Mutating an antibody Fv against ClpS

The target is the ATP-dependent Clp protease adapter protein ClpS from Nostocales: MSVETIEKRSTTRKLAPQYRVLLHNDDYNSMEYVVQVLMTTVPSITQPQAISIMMEAHTNGLALVITCAQEHAEFYCETLKSHGLSSTIEPDE

The starting Fv, with heavy (H:) and light (L:) chains each numbered sequentially and unprefixed residues reserved for the target: VH: EVQLVQSGAEVKKPGESLKISCKGSGYTFTDNLIHWVRQAPGQRLEWMGSIGTLSGFTAYNQKFKDRFVFSLDTSVSTAYLQISSLKAEDTAVYYCARLTPRGLDYWGQGTTVTVSS VL: DIQMTQSPSSVSASVGDRVTITCSASQGEYILLNWYQQKPGKAPKLLIYHASNLQSGVPSRFSGSGSGTDFTLTISSLQPEDFATYYCQYNAGDESTFGGGTKLEIK

A model of the two together, with the target as the first chain:
Amino acid sequence: MSVETIEKRSTTRKLAPQYRVLLHNDDYNSMEYVVQVLMTTVPSITQPQAISIMMEAHTNGLALVITCAQEHAEFYCETLKSHGLSSTIEPDE
Amino acid sequence: EVQLVQSGAEVKKPGESLKISCKGSGYTFTDNLIHWVRQAPGQRLEWMGSIGTLSGFTAYNQKFKDRFVFSLDTSVSTAYLQISSLKAEDTAVYYCARLTPRGLDYWGQGTTVTVSS
Amino acid sequence: DIQMTQSPSSVSASVGDRVTITCSASQGEYILLNWYQQKPGKAPKLLIYHASNLQSGVPSRFSGSGSGTDFTLTISSLQPEDFATYYCQYNAGDESTFGGGTKLEIK
Repeated sequence: MSVETIEKRSTTRKLAPQYRVLLHNDDYNSMEYVVQVLMTTVPSITQPQAISIMMEAHTNGLALVITCAQEHAEFYCETLKSHGLSSTIEPDE
Repeated sequence: EVQLVQSGAEVKKPGESLKISCKGSGYTFTDNLIHWVRQAPGQRLEWMGSIGTLSGFTAYNQKFKDRFVFSLDTSVSTAYLQISSLKAEDTAVYYCARLTPRGLDYWGQGTTVTVSS
Repeated sequence: DIQMTQSPSSVSASVGDRVTITCSASQGEYILLNWYQQKPGKAPKLLIYHASNLQSGVPSRFSGSGSGTDFTLTISSLQPEDFATYYCQYNAGDESTFGGGTKLEIK
């Protein structure tokens, strides 16, 4: 067993499985509203980050909002959808 | 027609427990978060927390992290608020409401809880 | 946590008067602010969403304005049925705060 393997085992008990929260393109909601929802749903997101996420989703069809534990990812995704935005989650590989 | 129908009024003694139900109809229950809001007699509206009706994940106002538990039975489109170890200060009307893009657009009729010796 | 300070706490006015209610957030930008009306013994009813948009079925005498941390609800010509308590609300799904309320009494 390598030192790297031992350290991975030691730290995995402190890390829940990680999931990516994704924002999909949305042609129905205003840019301002999308930014408002992102910033209020995920408190750690700054205004420049929210604008960047919104623009990436608009341009490329998909943007990463945040990576976090599964239960939080599901709740953020559900909250975004409750505000009328299009969102999914996926495992962080 | 969207409705949230809550269980009836409760009169309880300190130390007892109760469970309030909130049944949603007229929409897909798992599409929207449910929020719980308390209002003591003559007092302001007070946000207690929310529950994701699909995920089951909860967010509690720190004031309500003890003795208050949100839960679901999605097979009957129902959210629950359980209050344990009731105190006189738990006397209030308890509301459920659903979150939509427009905010809390539909509210239950409220469940009046009276806790007295 | 964001605190919502609402004023006045009560107001007494006559039918036909213009009434203004204010709500200030303690901090933040991009506040999603809503206004609710609550009549005695009834559940709250959504009036205004996202600071300035009227909910369906709300009379046009109600209007909302504001941005940043300062918001206003205005009733342009008070009617007898407007007797109620009005609440502002910040809502983020995982955090919410109501203002202290404004009780509107009609003389």

None of these binders has been made or assayed; all structures and binding effects are predictions.

The predicted effect of H:G52N+H:F57Q+L:E29I on binding, judged against the starting design, is a large reduction. H:G52 originally sits at the edge of the target's F75 and E78, H:F57 lies against E71, H72 and F75, and L:E29 grazes Q47. The mutant cannot be placed reliably on the target, so there are no new contacts to read, and the three mutations cannot be separated.

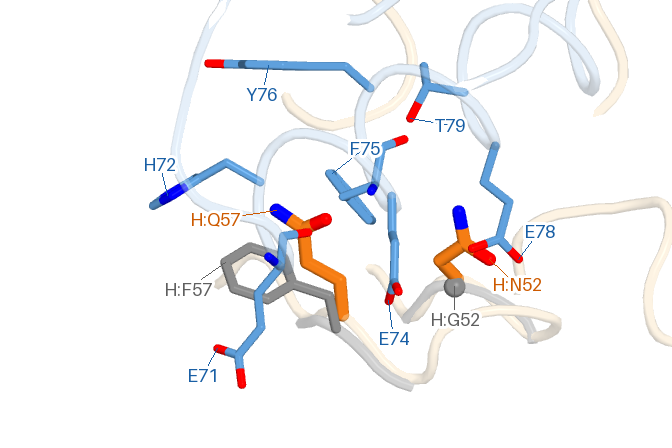
H:F57Q and H:G52N, overlaid on the earlier pose near E71, H72, F75 and E78, with old side chains gray, new ones orange and target residues blue. These views use one predicted model apiece and draw its polar contacts as dashes; the text follows the consensus of the predictions, so the two can differ.

The thing to know about H:G52N alone is that it greatly weakens the predicted interaction. Again no dependable complex emerges, so this mutation would be enough to account for the previous result. Glycine here probably lets CDR-H2 come close to the helix bearing F75 and E78, or allows a backbone shape that other residues disfavor.

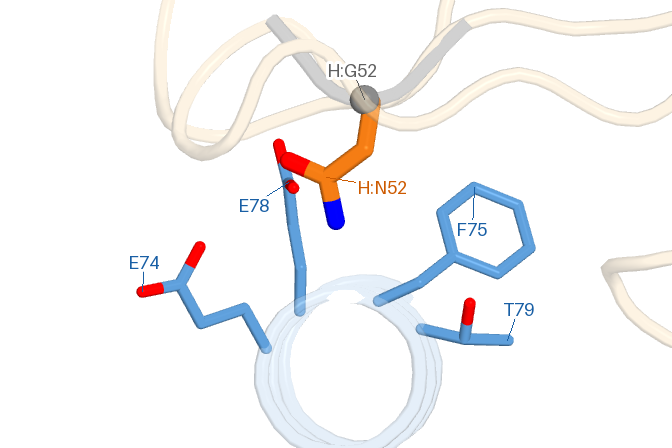
H:G52N, overlaid on the earlier pose beside E74, F75, E78 and T79.

With H:G52S+H:S55N+L:Y90K, the binder likely ranks far below the starting design, which is still the current lead. H:S55 normally hydrogen bonds to E78 through both backbone and side chain, and L:Y90 rests against T40. The mutant's position is unresolved. Even serine may be too much at H:52, but the other two mutations could also be responsible.

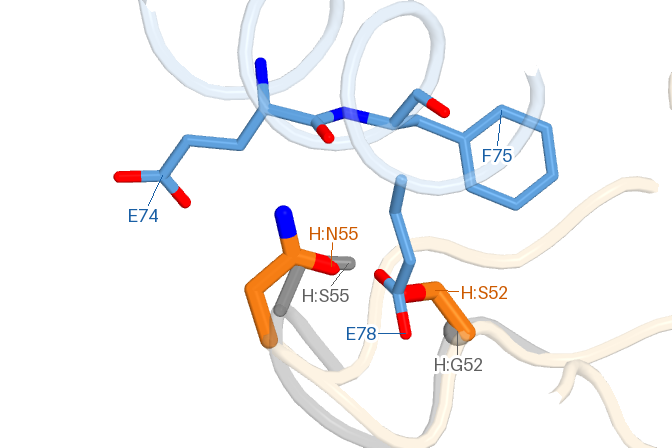
H:S55N and H:G52S, overlaid on the earlier pose near E74, F75 and E78.

Due to H:F57R+L:H50L+L:Y90K, the modelled interaction is badly undermined. Three rings go at once: H:F57 from the patch around F75, L:H50 from Y33, and L:Y90 from T40. Two become flexible, positively charged side chains, which plausibly cover those surfaces less well. With no trustworthy structure for the mutant, that remains a guess.

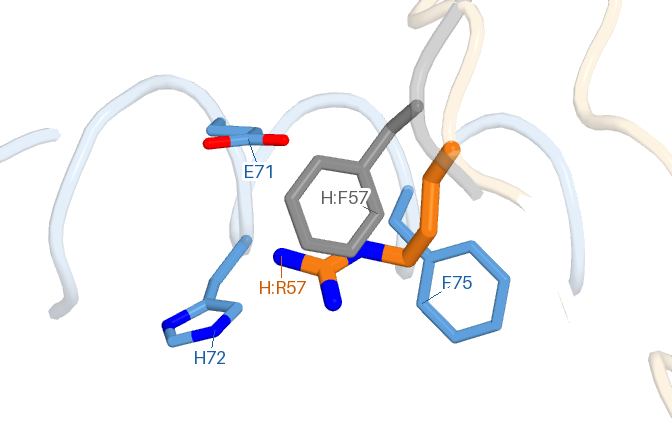
H:F57R beside E71, H72 and F75.

The H:P101Y change seems to hurt predicted binding. In CDR-H3, the proline contacts H83 and makes a backbone hydrogen bond to Y33. Tyrosine keeps the H83 contact but bonds backbone to backbone with S82 instead. Meanwhile L:Y90 and L:A92 both come away from T40, so the cost may lie in how the light chain is seated.

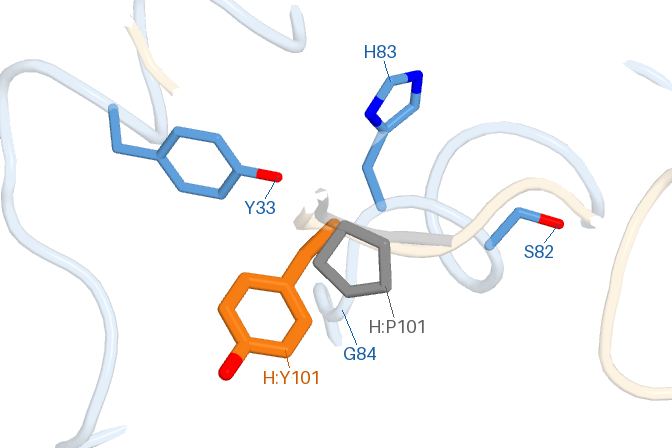
H:P101Y among Y33, S82, H83 and G84.

The computed effect of H:T30L+H:T53N+L:D94V, relative to the current lead, is a steep reduction in binding. H:T30 only brushes E78, H:T53 offers it a backbone hydrogen bond, and L:D94 lies against F75. The mutant has no well-defined binding mode. Asparagine retains the backbone group at H:53 but could reshape the loop, though no single mutation can be blamed.

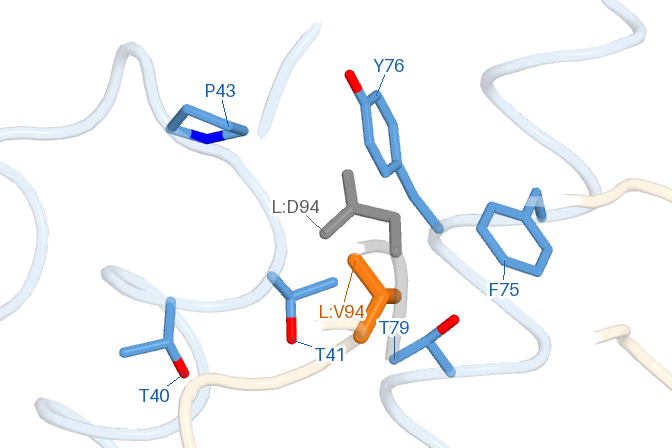
L:D94V near T40, T41, F75, Y76 and T79.

The thing to know about H:L33V+H:L99M is that it sharply weakens the modelled interaction. H:L33 nestles against F75, E78 and T79 while its backbone bonds to S82, and H:L99 covers S82 and H83. Valine has a shorter reach and methionine is more flexible, so either might spoil the fit along this helix. The prediction offers no credible complex to check.

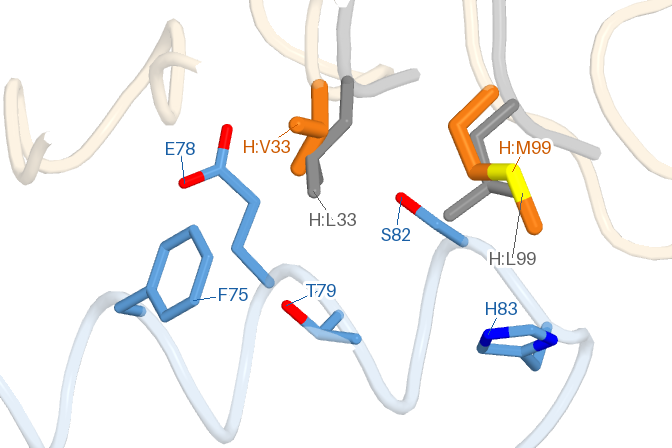
H:L33V and H:L99M facing F75, E78, T79, S82 and H83.

With H:L33S, the binder likely ranks far below the current lead, and it too lacks a reliable placement. Serine could in principle still make the backbone bond to S82, but it cannot fill the space against F75 and T79. Together with the valine mutant, this suggests that H:33 needs leucine's nonpolar reach.

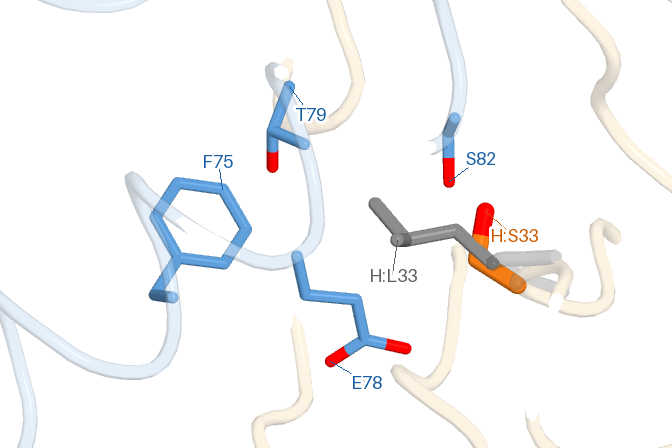
H:L33S facing F75, E78, T79 and S82.

With H:P101E in place, the predicted interaction is essentially undisturbed, and the lead does not change. Like tyrosine, glutamate trades the Y33 bond for a backbone pairing with S82 and stays against H83. Both residues have the amide hydrogen that proline lacks, which may permit that pairing. This time the light chain keeps its T40 contacts, perhaps explaining the milder result.

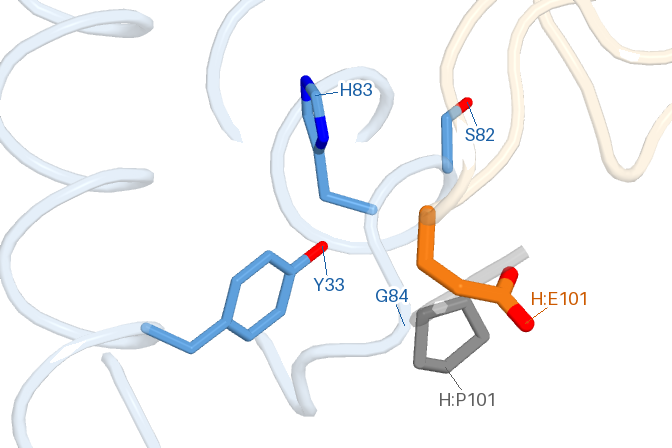
H:P101E among Y33, S82, H83 and G84.

The H:L54I+L:Y30L+L:D94F change seems to help predicted binding a great deal, and this mutant becomes the current lead. H:I54 keeps the backbone bond to E78 and adds side-chain contact with it. L:F94 reaches T79 as well as F75, replacing a charge beside an aromatic ring with a chemically better-matched neighbor. L:G93 gains backbone hydrogen bonds to T40 and H83.

There are losses too. L:Y30 lay across V35, Q36, M39 and Q47, whereas leucine only skims Q36; H:P101 loses its Y33 bond, and L:Y90 leaves T40. Better seating of CDR-L3 is an attractive explanation for the net gain, but none of the three mutations is isolated.

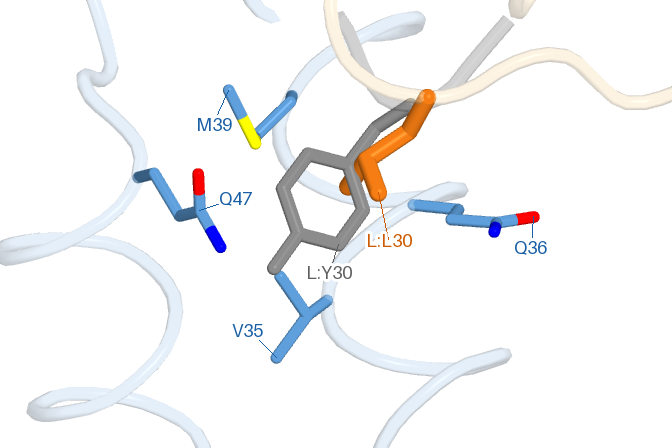
L:Y30L near V35, Q36, M39 and Q47.

The predicted effect of L:L30I on binding, judged against this new lead, is an improvement, and it is carried forward. Leucine and isoleucine both make only glancing contact with Q36, so the contacts do not explain the gain. The beta-branched side chain might help set the shape of CDR-L1.

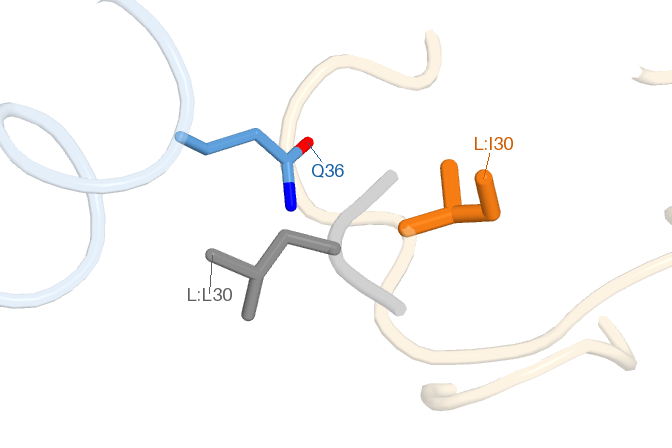
L:L30I near Q36, with the earlier binder overlaid on the new pose.

The thing to know about H:G52D is that it severely weakens the computed interaction. The glycine's slight contact with F75 and E78 gives way to a mutant that cannot be docked with any certainty. Aspartate could be repelled by E78, but mutants with neutral asparagine and serine fare as poorly, so limited space or backbone geometry is the better common explanation.

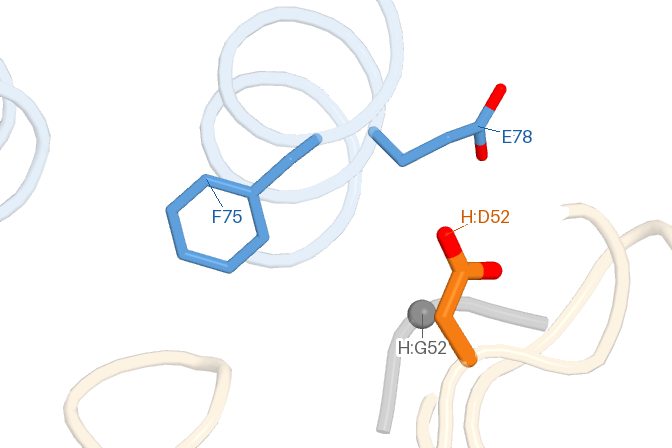
H:G52D beside F75 and E78.

With H:P101Y+L:N91S, the binder likely ranks above the current lead, and both mutations are kept. H:Y101 again pairs its backbone with S82 and lies against H83, while L:91 stays at the fringe of H83 as either residue. Tyrosine hurt in the starting design, but here the proline's Y33 bond and the L:Y90 contact with T40 are already gone, so there may be less to lose. The changed background, the serine, or both could make the difference.

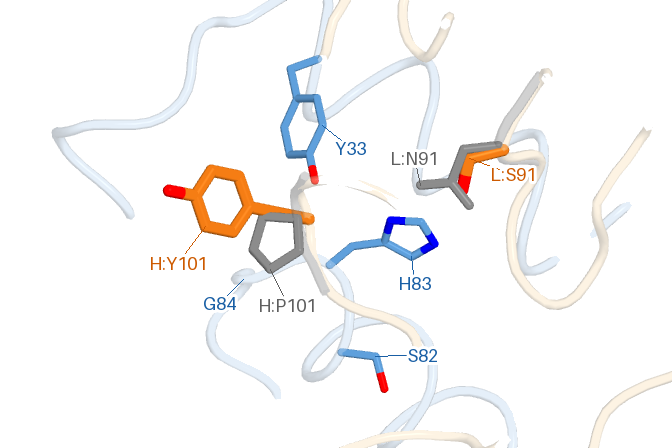
H:P101Y and L:N91S with Y33, S82, H83 and G84.

Due to L:G93K+L:F94I, the predicted interaction is heavily undermined. L:G93 had bridged T40 and H83 through its backbone; lysine instead bonds to the backbone of I45. L:F94 had settled among T41, F75 and T79, whereas isoleucine contacts P43 and pairs its backbone with T40. L:A92 also leaves T40, and L:L32 loses a backbone bond to Q36. CDR-L3 appears to slide away from the F75 helix, and its new bonds evidently do not compensate.

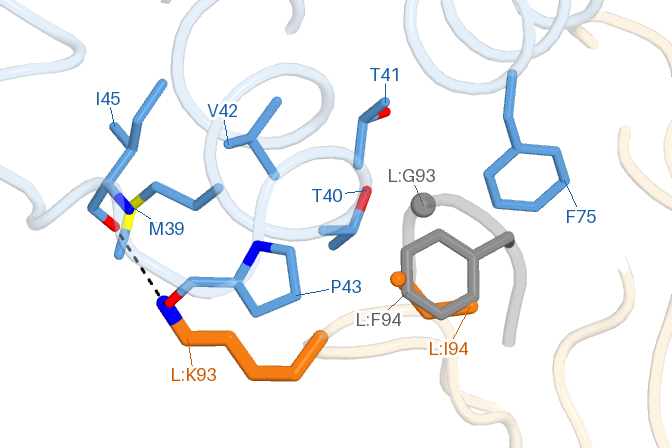
L:G93K and L:F94I near T40, T41, P43, I45 and F75, with the earlier binder overlaid on the new pose.

The H:S50G+H:Y101F change seems to hurt modelled binding considerably. Phenylalanine preserves the tyrosine's contacts with S82 and H83, while H:50 loses its light touch on F75. More strikingly, H:L33 and H:A59 both leave F75 and H:L99 leaves H83, even as L:A92, L:F94 and L:E95 make new contacts with T40. The Fv seems to shift toward T40 at the heavy chain's expense, though either mutation could be the cause.

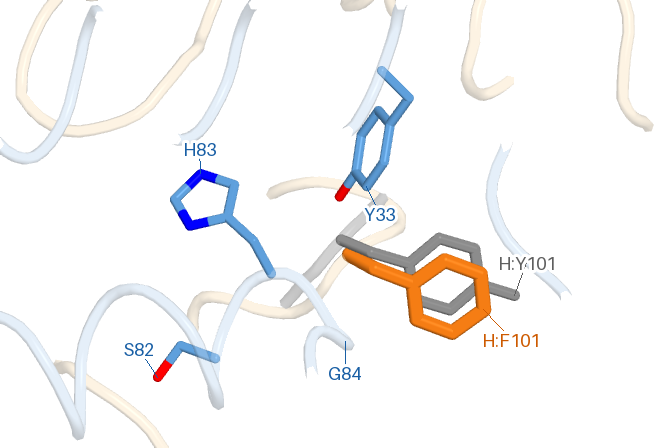
H:Y101F among Y33, S82, H83 and G84.

The computed effect of H:I54K+H:F57S+H:Y101F on binding is a large reduction from the current lead. H:K54 retains the backbone bond to E78 but gives up isoleucine's side-chain contact and brings a positive charge close to the target's K81. H:S57 still meets F75 but no longer reaches E71 or H72. H:F101 again keeps the tyrosine's contacts. Repulsion and lost surface are plausible causes, yet both mutants lacking the tyrosine hydroxyl do badly, so H:Y101F cannot be cleared.

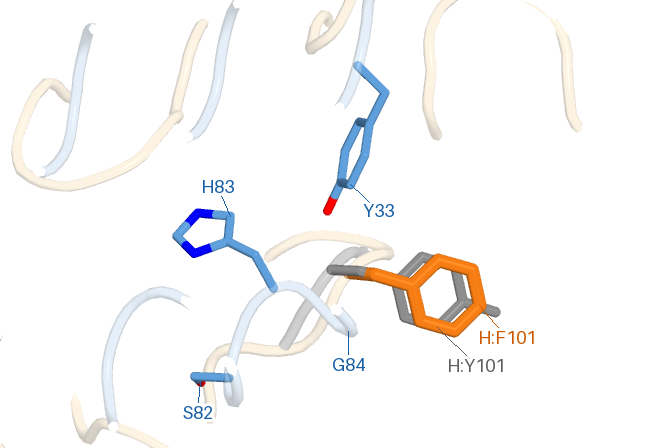
H:Y101F with Y33, S82, H83 and G84 around it.

The thing to know about L:G93S is that it greatly weakens the predicted interaction. Serine bonds to the backbone of T40 and T41, and L:L32 picks up contact with T40, but the glycine's link to H83 disappears. L:F94 moves off T79 toward P43 and Y76. As with lysine, a side chain at L:93 seems to displace the loop from its position between the two helices, whatever it gains locally.

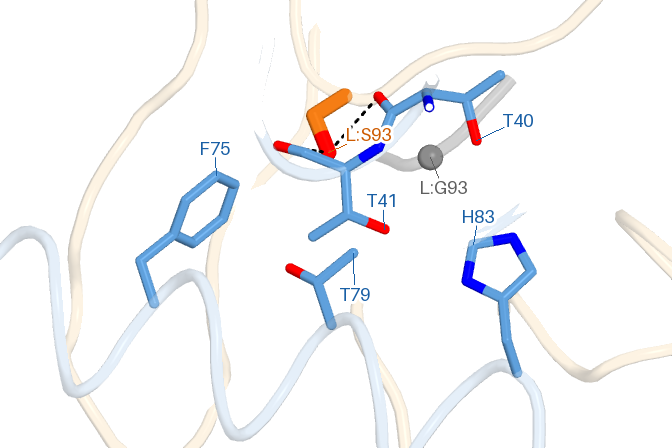
L:G93S among T40, T41, F75, T79 and H83.

The best design overall carries H:L54I+H:P101Y+L:Y30I+L:N91S+L:D94F, has a confidently modelled interface, and is predicted to bind far better than the starting Fv: VH: EVQLVQSGAEVKKPGESLKISCKGSGYTFTDNLIHWVRQAPGQRLEWMGSIGTISGFTAYNQKFKDRFVFSLDTSVSTAYLQISSLKAEDTAVYYCARLTYRGLDYWGQGTTVTVSS VL: DIQMTQSPSSVSASVGDRVTITCSASQGEIILLNWYQQKPGKAPKLLIYHASNLQSGVPSRFSGSGSGTDFTLTISSLQPEDFATYYCQYSAGFESTFGGGTKLEIK

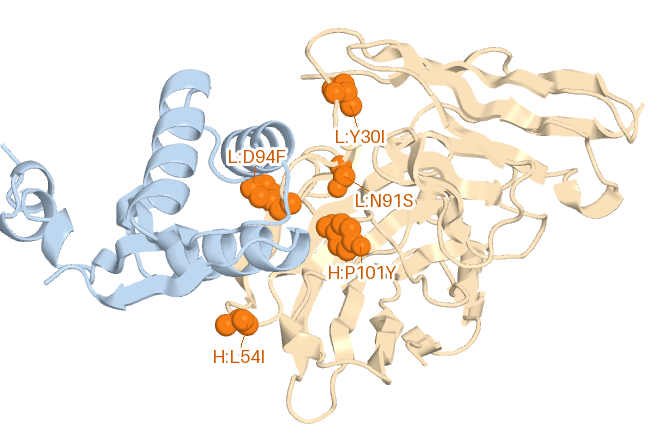
The final complex, with the target pale blue, the binder pale orange and side chains that differ from the start as orange spheres.

The predictions favor a binder that covers the target's helix from E71 to H83 with nonpolar side chains and precise backbone hydrogen bonds. Around F75, that means leucine at H:33, aromatic rings at H:57 and L:94, and a small alanine at H:59. E78 is held by the backbone of H:53 through H:55 and the H:S55 hydroxyl, with isoleucine alongside at H:54. H:L99 and H:Y101 cover S82 and H83, although the value of that tyrosine depends on its surroundings. On the neighboring helix, L:L32 and L:H50 meet Y33, the CDR-L1 backbone bonds to Q36, and L:A92 and L:G93 engage T40. Isoleucine is preferred to leucine at L:30 despite little direct contact.

The clearest things to avoid, by these predictions, are side chains at H:G52 or L:G93 and a small polar residue at H:33. A positive charge near K81 and loss of the ring at H:57 or L:94 also look unfavorable, though they appear only in combinations. Extra contacts around T40 do not seem to repay a loosened hold on F75, T79 or H83.